# Nanobody design against an Acinetobacter addiction module antidote protein

The target, an addiction module antidote protein from Acinetobacter: MNKFDESKYINDEDSLLDYLEAIFEEADNDQNIILSGLSEVSKSIGIKKISEKTQLDRTHLYRAIKEDSNPTLSTFLKILDSLDLSLRVTRK

The starting nanobody, numbered sequentially like the target: QVQLVESGGGLVQAGGSLRLSCAASGFTFRIIFMAWYRQAPGKEREWVAAIRVSTGKTRYADSVKGRFTISRDNAKNTVYLQMNSLKPEDTAVYYCNVPVISPDKRIADYWGQGTQVTVSA

Computed backbone of the complex, before any changes:
């Protein structure tokens, strides 16, 4: 269907993180796919729930994950921190 | 043309079992997950279960954990939801959901038409 989900809610944190991990694996380092995945996570459980677990305010999170954005590395790392994520390097 | 076709719904007594199927066809995009959602009358659509295509890892909502099992047949590109120990509160329209990476480098969701599950007391 052409309509994007207007009531897709995954309110279990571990399931959202698994979703994001899968996006990163499939993205093959494509920035747009990664940012699209982050955008979906924020829509899925509401950015409020994520913001309550972190110190990063909601305005910075929304701005950094818009499609076609180009956040700095520092901002991207703050977003990962806000989701209780850290980087790991794996061989493709 | 992408198609998701759910089947296997019906009327069942509490304590009973049903097995839902979702057959996916026409996908030329990378499928990330195959998932089930449900929507009861007057409620918002809620997530039920998901299986990660690349690893086979499964996740469940707390309300169905231990009673429902999601599985996938890679050869048929079909996902199943085995529903055991059904309760009246499981009554809902069940939807198949398939998020993909589209050719324009975005995440796109596809949804089936839904299959009705009714659990009588």
């Amino acid at each position: 269907m052409n309509k994007f989900d207007e009531s897709k809610y995954i309110n279990d944190e571990d399931s959202l993180l698994d979703y994001l991990e899968a996006i990163f694996e499939e993205a093959d380092n494509d920035q747009n796919i990664i940012l699209s995945g982050l955008s979906e996570v924020s829509k899925s459980i509401g950015i409020k729930k994520i913001s309550e677990k972190t110190q990063l305010d909601r305005t910075h999170l929304y701005r950094a994950i818009k499609e076609d954005s180009n956040p700095t590395l520092s901002t991207f790392l703050k977003i990962l921190d806000s989701l209780d994520l850290s980087l790991r390097v794996t061989r493709k | 043309q992408v198609q998701l076709v759910e089947s296997g719904g019906g009327l069942v007594q509490a304590g009973g079992s049903l097995r839902l199927s979702c057959a996916a066809s026409g996908f030329t995009f990378r499928i990330i997950f195959m998932a089930w959602y449900r929507q009861a009358p007057g409620k918002e659509r809620e997530w039920v279960a998901a299986i990660r295509v690349s690893t086979g890892k499964t996740r469940y909502a707390d309300s169905v954990k231990g009673r429902f099992t999601i599985s996938r047949d890679n050869a048929k590109n079909t996902v199943y939801l085995q529903m055991n120990s059904l309760k009246p509160e499981d009554t809902a329209v069940y939807y198949c959901n398939v998020p993909v990476i589209s050719p324009d480098k975005r995440i796109a969701d596809y949804w089936g038409q839904g299959t009705q599950v009714t659990v009588s007391a």

All structures and outcomes here were computed, and none was measured in an experiment.

## Step 1: serine 54 to histidine, isoleucine 107 to valine

These changes, in CDR2 and CDR3 respectively, left predicted affinity about the same. Like the serine, His54 only grazed the target's Glu26. Val107, one carbon smaller than isoleucine, still rested against the target's Ile23, Ser36 and Glu40 and kept the backbone hydrogen bond to Ser36. The starting design remained the reference.

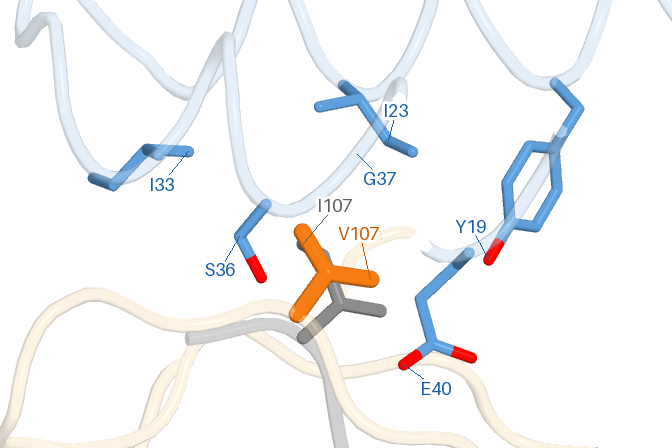
Isoleucine 107 to valine near the target's Ile23, Ser36 and Glu40, with the old side chain gray, the new orange and the target blue. The close-ups each come from a single predicted structure, whose polar contacts are dashed; a bond that most other predictions lack is treated as absent in the text.

## Step 2: phenylalanine 33 to arginine, lysine 105 to arginine

This pair, in CDR1 and CDR3, was predicted to improve binding greatly and became the reference. Phe33 had lain against the target's Asp18, Tyr19 and Ala22; Arg33 kept the Ala22 contact and formed a salt bridge with Asp18. Arg105 retained lysine's salt bridge to the target's Asp30, reached Asn32 and added a backbone hydrogen bond with the target's Ile33. Both arginines plausibly suited this acidic surface, but the pose also shifted, and this step could not divide the credit.

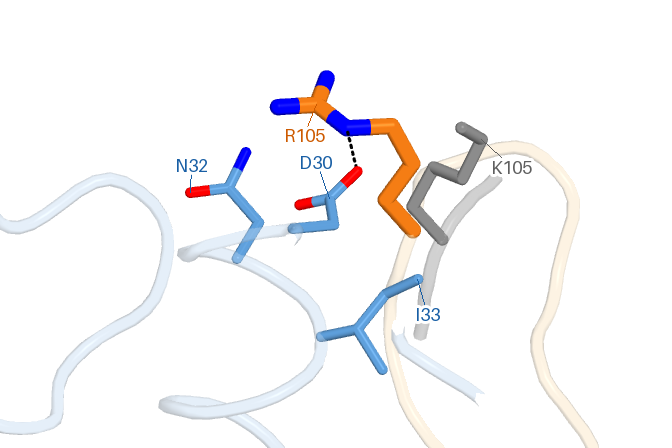
Lysine 105 to arginine beside the target's Asp30, Asn32 and Ile33.

## Step 3: arginine 33 to phenylalanine, isoleucine 107 to valine

With these two changes, predicted affinity decreased sharply. The restored Phe33 touched the target's Tyr19 and Ala22 but could not pair with Asp18, while Val107 lost contact with Glu40. Since step 1 had tolerated valine, position 33 was the likelier cause. Neither change was kept.

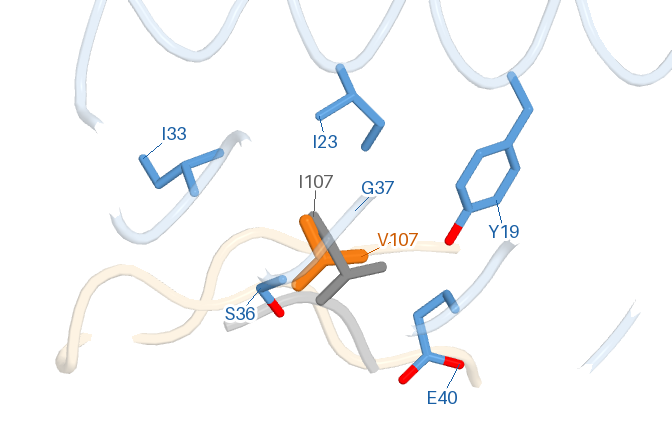
Isoleucine 107 to valine near the target's Ile23, Ser36 and Glu40.

## Step 4: arginine 33 to methionine, arginine 105 to phenylalanine

This variant underperformed the reference by a wide margin in silico and was discarded. Met33 touched only the target's Tyr19, and Phe105 only the target's Ile33. The salt bridges to Asp18 and Asp30 disappeared together with the backbone hydrogen bond at 105, suggesting that hydrophobic packing was a poor substitute for these polar contacts.

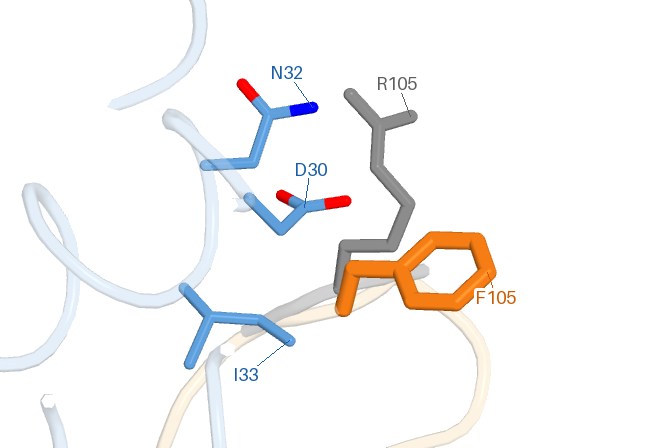
Arginine 105 to phenylalanine beside the target's Asp30, Asn32 and Ile33.

## Step 5: isoleucine 107 to valine

On its own, this change had little effect on predicted binding and was not adopted. Valine held on to the target's Ile23 and Ser36 and touched Gly37 instead of Glu40. That pointed to the removal of the binder's Arg33 as the main cause of the loss in step 3.

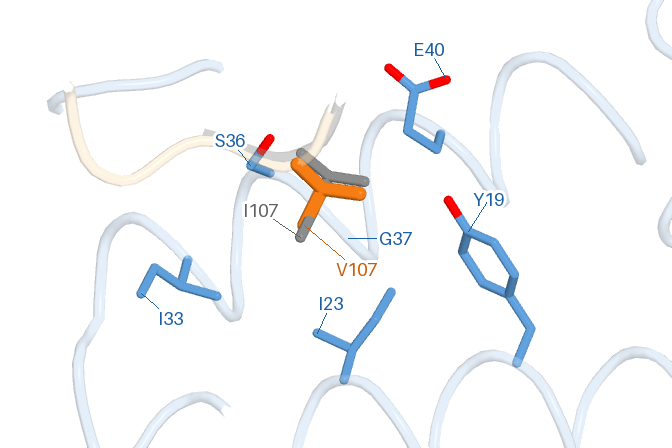
Isoleucine 107 to valine near the target's Ile23, Ser36, Gly37 and Glu40.

## Step 6: arginine 30 to leucine, arginine 105 to histidine

These CDR1 and CDR3 changes were expected to leave affinity roughly unchanged, so the reference stood. Leu30 gave up a salt bridge and a hydrogen bond to the target's Glu26, which were apparently dispensable here. His105 replaced the salt bridge to the target's Asp30 with a hydrogen bond and preserved the backbone bond to Ile33, contacts that phenylalanine had lacked.

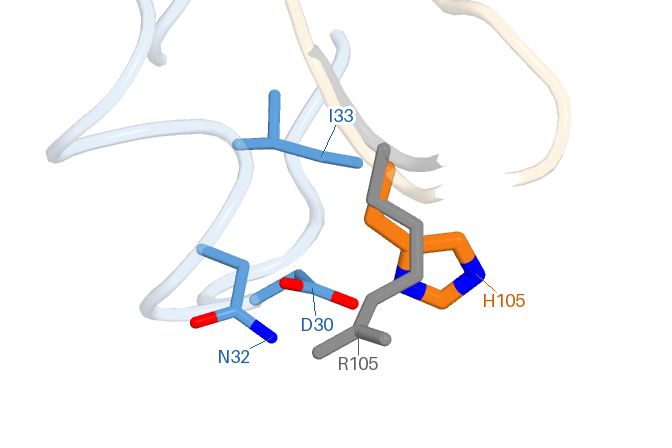
Arginine 105 to histidine beside the target's Asp30, Asn32 and Ile33.

## Step 7: arginine 33 to tyrosine, aspartate 104 to glycine

The combination was predicted to destabilize the complex and was dropped. Tyr33 leaned on the target's Tyr19 and Ala22 without bridging to Asp18, and the binder's Asp109 lost its hydrogen bond to Tyr19. Neither residue at 104 had a stable target contact, making position 33 the likelier cause, although glycine could have loosened CDR3.

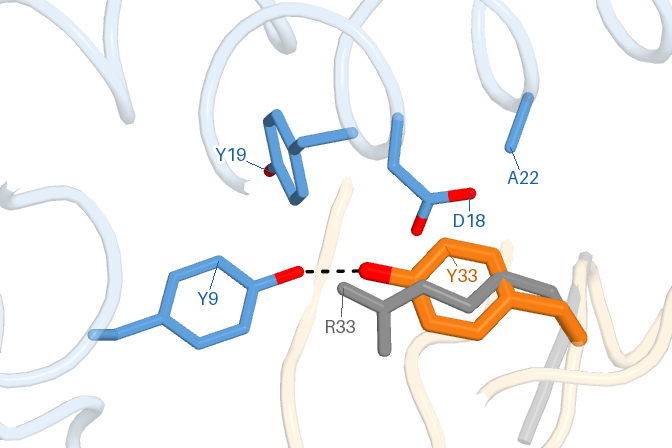
Arginine 33 to tyrosine near the target's Asp18, Tyr19 and Ala22.

## Step 8: arginine 52 to tyrosine

This CDR2 change was expected to reduce affinity, and arginine stayed. Arg52 had formed salt bridges with the target's Asp18, Glu21 and Glu25, whereas Tyr52 merely lay against Asp18, Tyr19 and Ala22. The pose shifted, and the binder's Ile107 lost its hydrogen bond to Ser36. A neutral ring probably could not satisfy this cluster of carboxylates along the target helix.

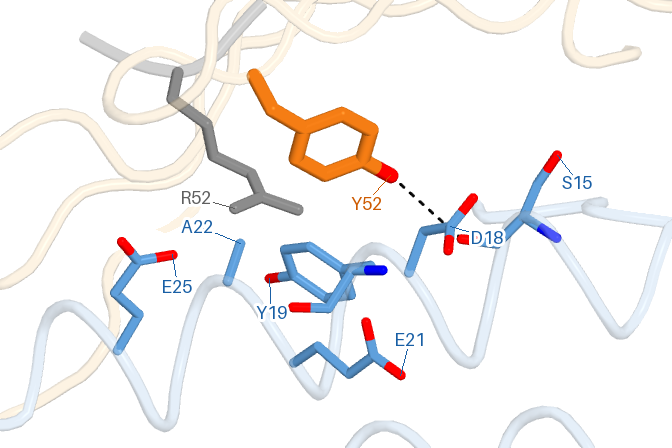
Arginine 52 to tyrosine near the target's Asp18, Glu21 and Glu25.

## Step 9: arginine 33 to tryptophan, aspartate 104 to histidine

Predicted affinity decreased with this pair, which was set aside. Trp33 contacted only the target's Tyr19, and position 104 still had no steady partner. In the shifted pose, the binder's Lys57 and Arg59 took over the pairing with Asp18 from Arg33 and Arg52, apparently without making up the loss.

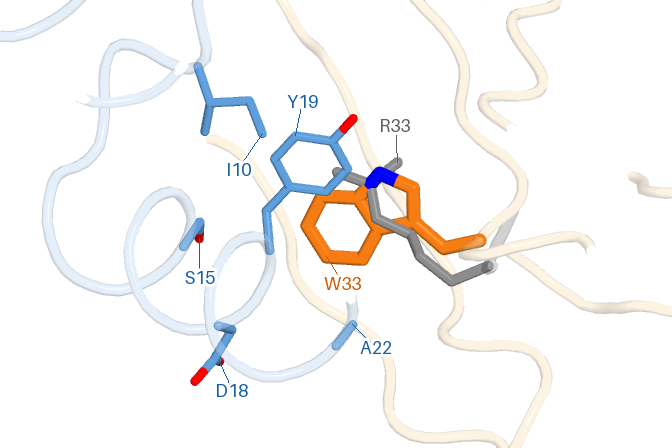
Arginine 33 to tryptophan near the target's Asp18, Tyr19 and Ala22.

## Step 10: arginine 33 to valine, isoleucine 107 to asparagine

These changes were predicted to impair binding severely and were not retained. The complex could not be modelled reliably, so no new contacts could be read. Valine could not form the salt bridge to the target's Asp18, and polar asparagine may have been ill-suited to packing against Ile23, but their effects could not be separated.

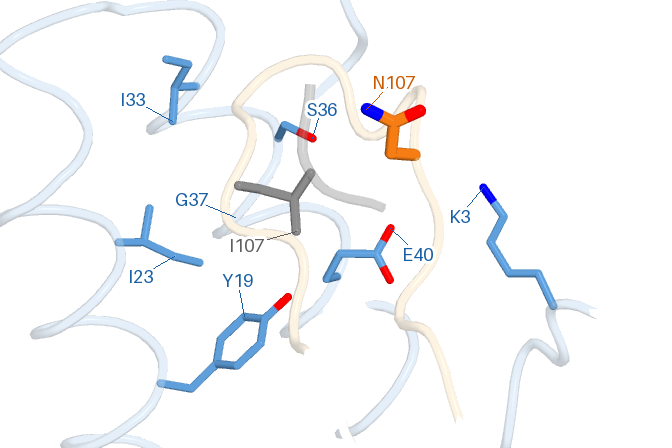
Isoleucine 107 to asparagine, overlaid on the reference pose near the target's Ile23, Ser36 and Glu40.

## Step 11: proline 99 to valine

This CDR3 variant outperformed the reference in silico and replaced it. Both residues packed against the target's Tyr19, so the direct contact did not explain the gain. Elsewhere, the binder's Arg33 reached Tyr19, and its Ile107 reached the target's Ile33 and Gly37, though its Ile32 left Ala22. Removing proline's backbone constraint may have let the loop settle more snugly.

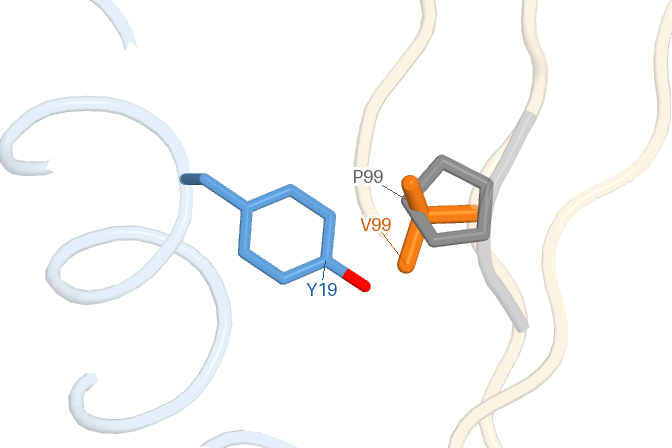
Proline 99 to valine against the target's Tyr19.

## Step 12: serine 54 to arginine, aspartate 109 to asparagine

Together, these CDR2 and CDR3 changes were expected to enhance affinity, and they entered the reference. Ser54 had by now formed a hydrogen bond with the target's Glu26; Arg54 packed against it and made a salt bridge. Asn109 kept aspartate's hydrogen bonds to the target's Tyr9 and Tyr19 and added one to Glu40, which a negative side chain would tend to repel. Both changes plausibly improved charge complementarity, but neither was tested alone.

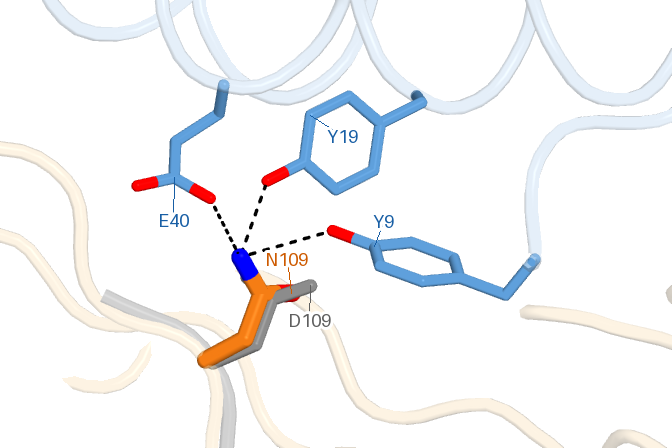
Aspartate 109 to asparagine among the target's Tyr9, Tyr19 and Glu40.

## Step 13: arginine 33 to lysine

The change was predicted to impair binding, so Arg33 remained. Lysine kept the salt bridge to the target's Asp18 and the contacts with Tyr19 and Ala22, so these did not account for the loss. Positive charge alone seemed insufficient: arginine's flat guanidinium group, with more hydrogen bond donors, may have fitted better.

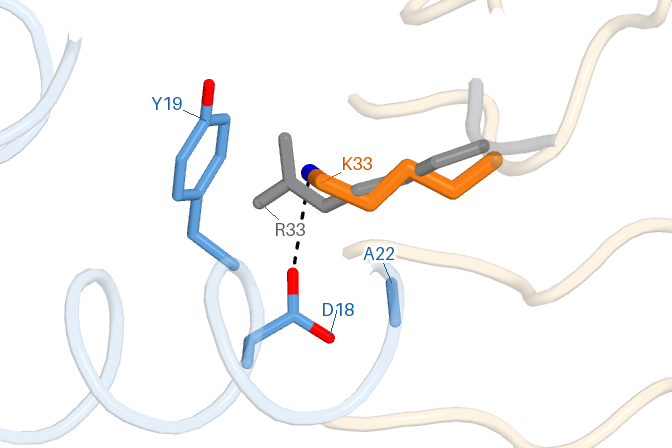
Arginine 33 to lysine near the target's Asp18, Tyr19 and Ala22.

## Step 14: isoleucine 107 to valine

In the updated reference, this change left predicted affinity essentially level and was not carried forward. Val107 lost the target's Ile33 but kept Ile23, Ser36, Gly37 and Glu40, while the binder's Asn109 lost its bond to Glu40. Either branched hydrophobic residue seemed adequate.

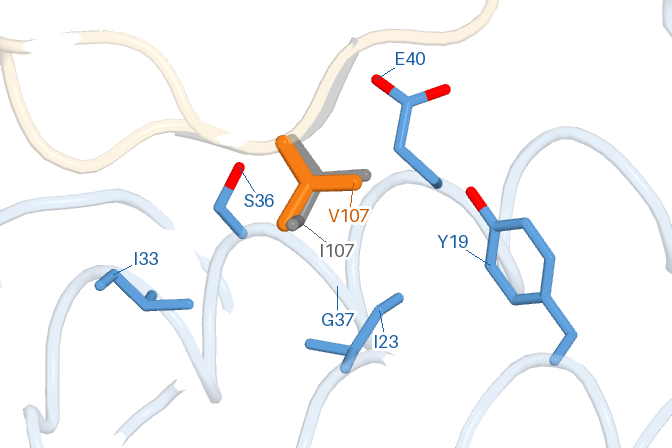
Isoleucine 107 to valine near the target's Ile23, Ile33, Ser36, Gly37 and Glu40.

## Step 15: isoleucine 32 to lysine

This CDR1 change was predicted to destabilize the complex strongly and was rejected. Lys32 gained a salt bridge with the target's Glu26 but abandoned isoleucine's packing against Ile23. The binder's Arg30 also lost its own salt bridge to Glu26. The likely cost was a hydrophobic contact traded for a charge pair that the interface already had.

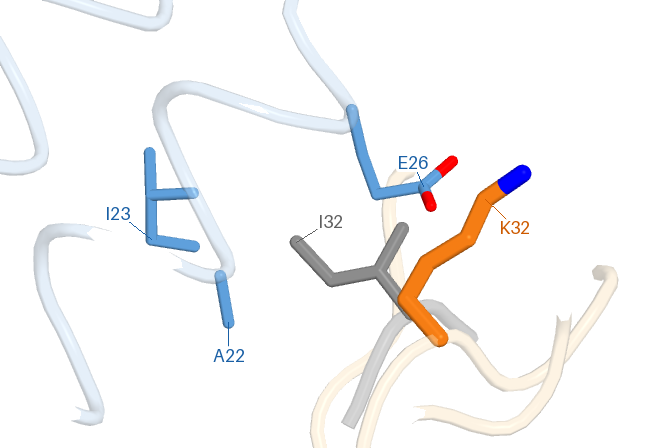
Isoleucine 32 to lysine near the target's Ala22, Ile23 and Glu26.

## Step 16: arginine 105 to histidine

Alone, this change was predicted to be about neutral for binding, and the reference kept arginine. As in step 6, His105 hydrogen-bonded to the target's Asp30 and maintained the backbone bond with Ile33, suggesting that a full positive charge was unnecessary there.

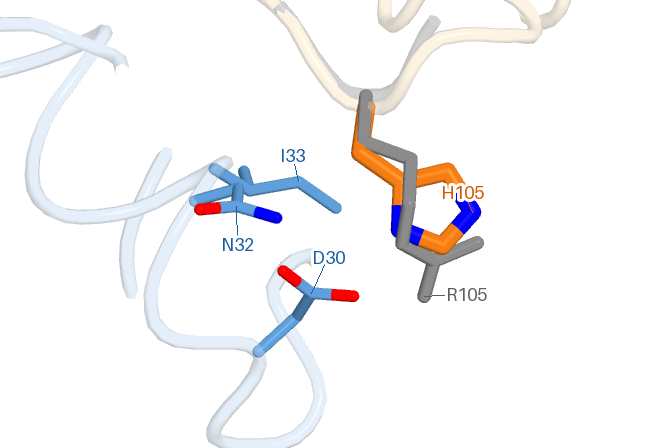
Arginine 105 to histidine beside the target's Asp30, Asn32 and Ile33.

## The final design and the target's preferences

The best design came from step 12. It carried Arg33, Arg54, Val99, Arg105 and Asn109, and far outperformed the starting nanobody in silico, with a confidently modelled interface.

Its sequence: QVQLVESGGGLVQAGGSLRLSCAASGFTFRIIRMAWYRQAPGKEREWVAAIRVRTGKTRYADSVKGRFTISRDNAKNTVYLQMNSLKPEDTAVYYCNVVVISPDRRIANYWGQGTQVTVSA

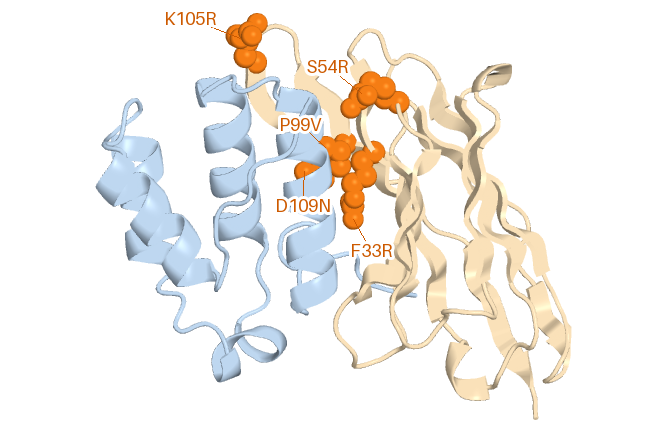
The final complex, with the target pale blue, the binder pale orange and side chains that differ from the start as orange spheres.

The predictions favored arginine at binder positions 33 and 52, facing the target's Asp18, Glu21 and Glu25. They also favored hydrophobic packing: isoleucine at 32 and isoleucine or valine at 107 against the target's Ile23, and valine over proline at 99 against Tyr19. At 105, arginine and histidine both served, each offering a polar partner to the target's Asp30. Arg54 near Glu26 and neutral Asn109 near Glu40 were favored as a pair.

The predictions argued against aromatic or aliphatic residues, or even lysine, at 33, against tyrosine at 52, and against lysine at 32. Phe105 and Asn107 were also suspect, though each appeared only alongside the loss of Arg33. On this acidic target, positive charge was favored where it met carboxylates without displacing hydrophobic packing.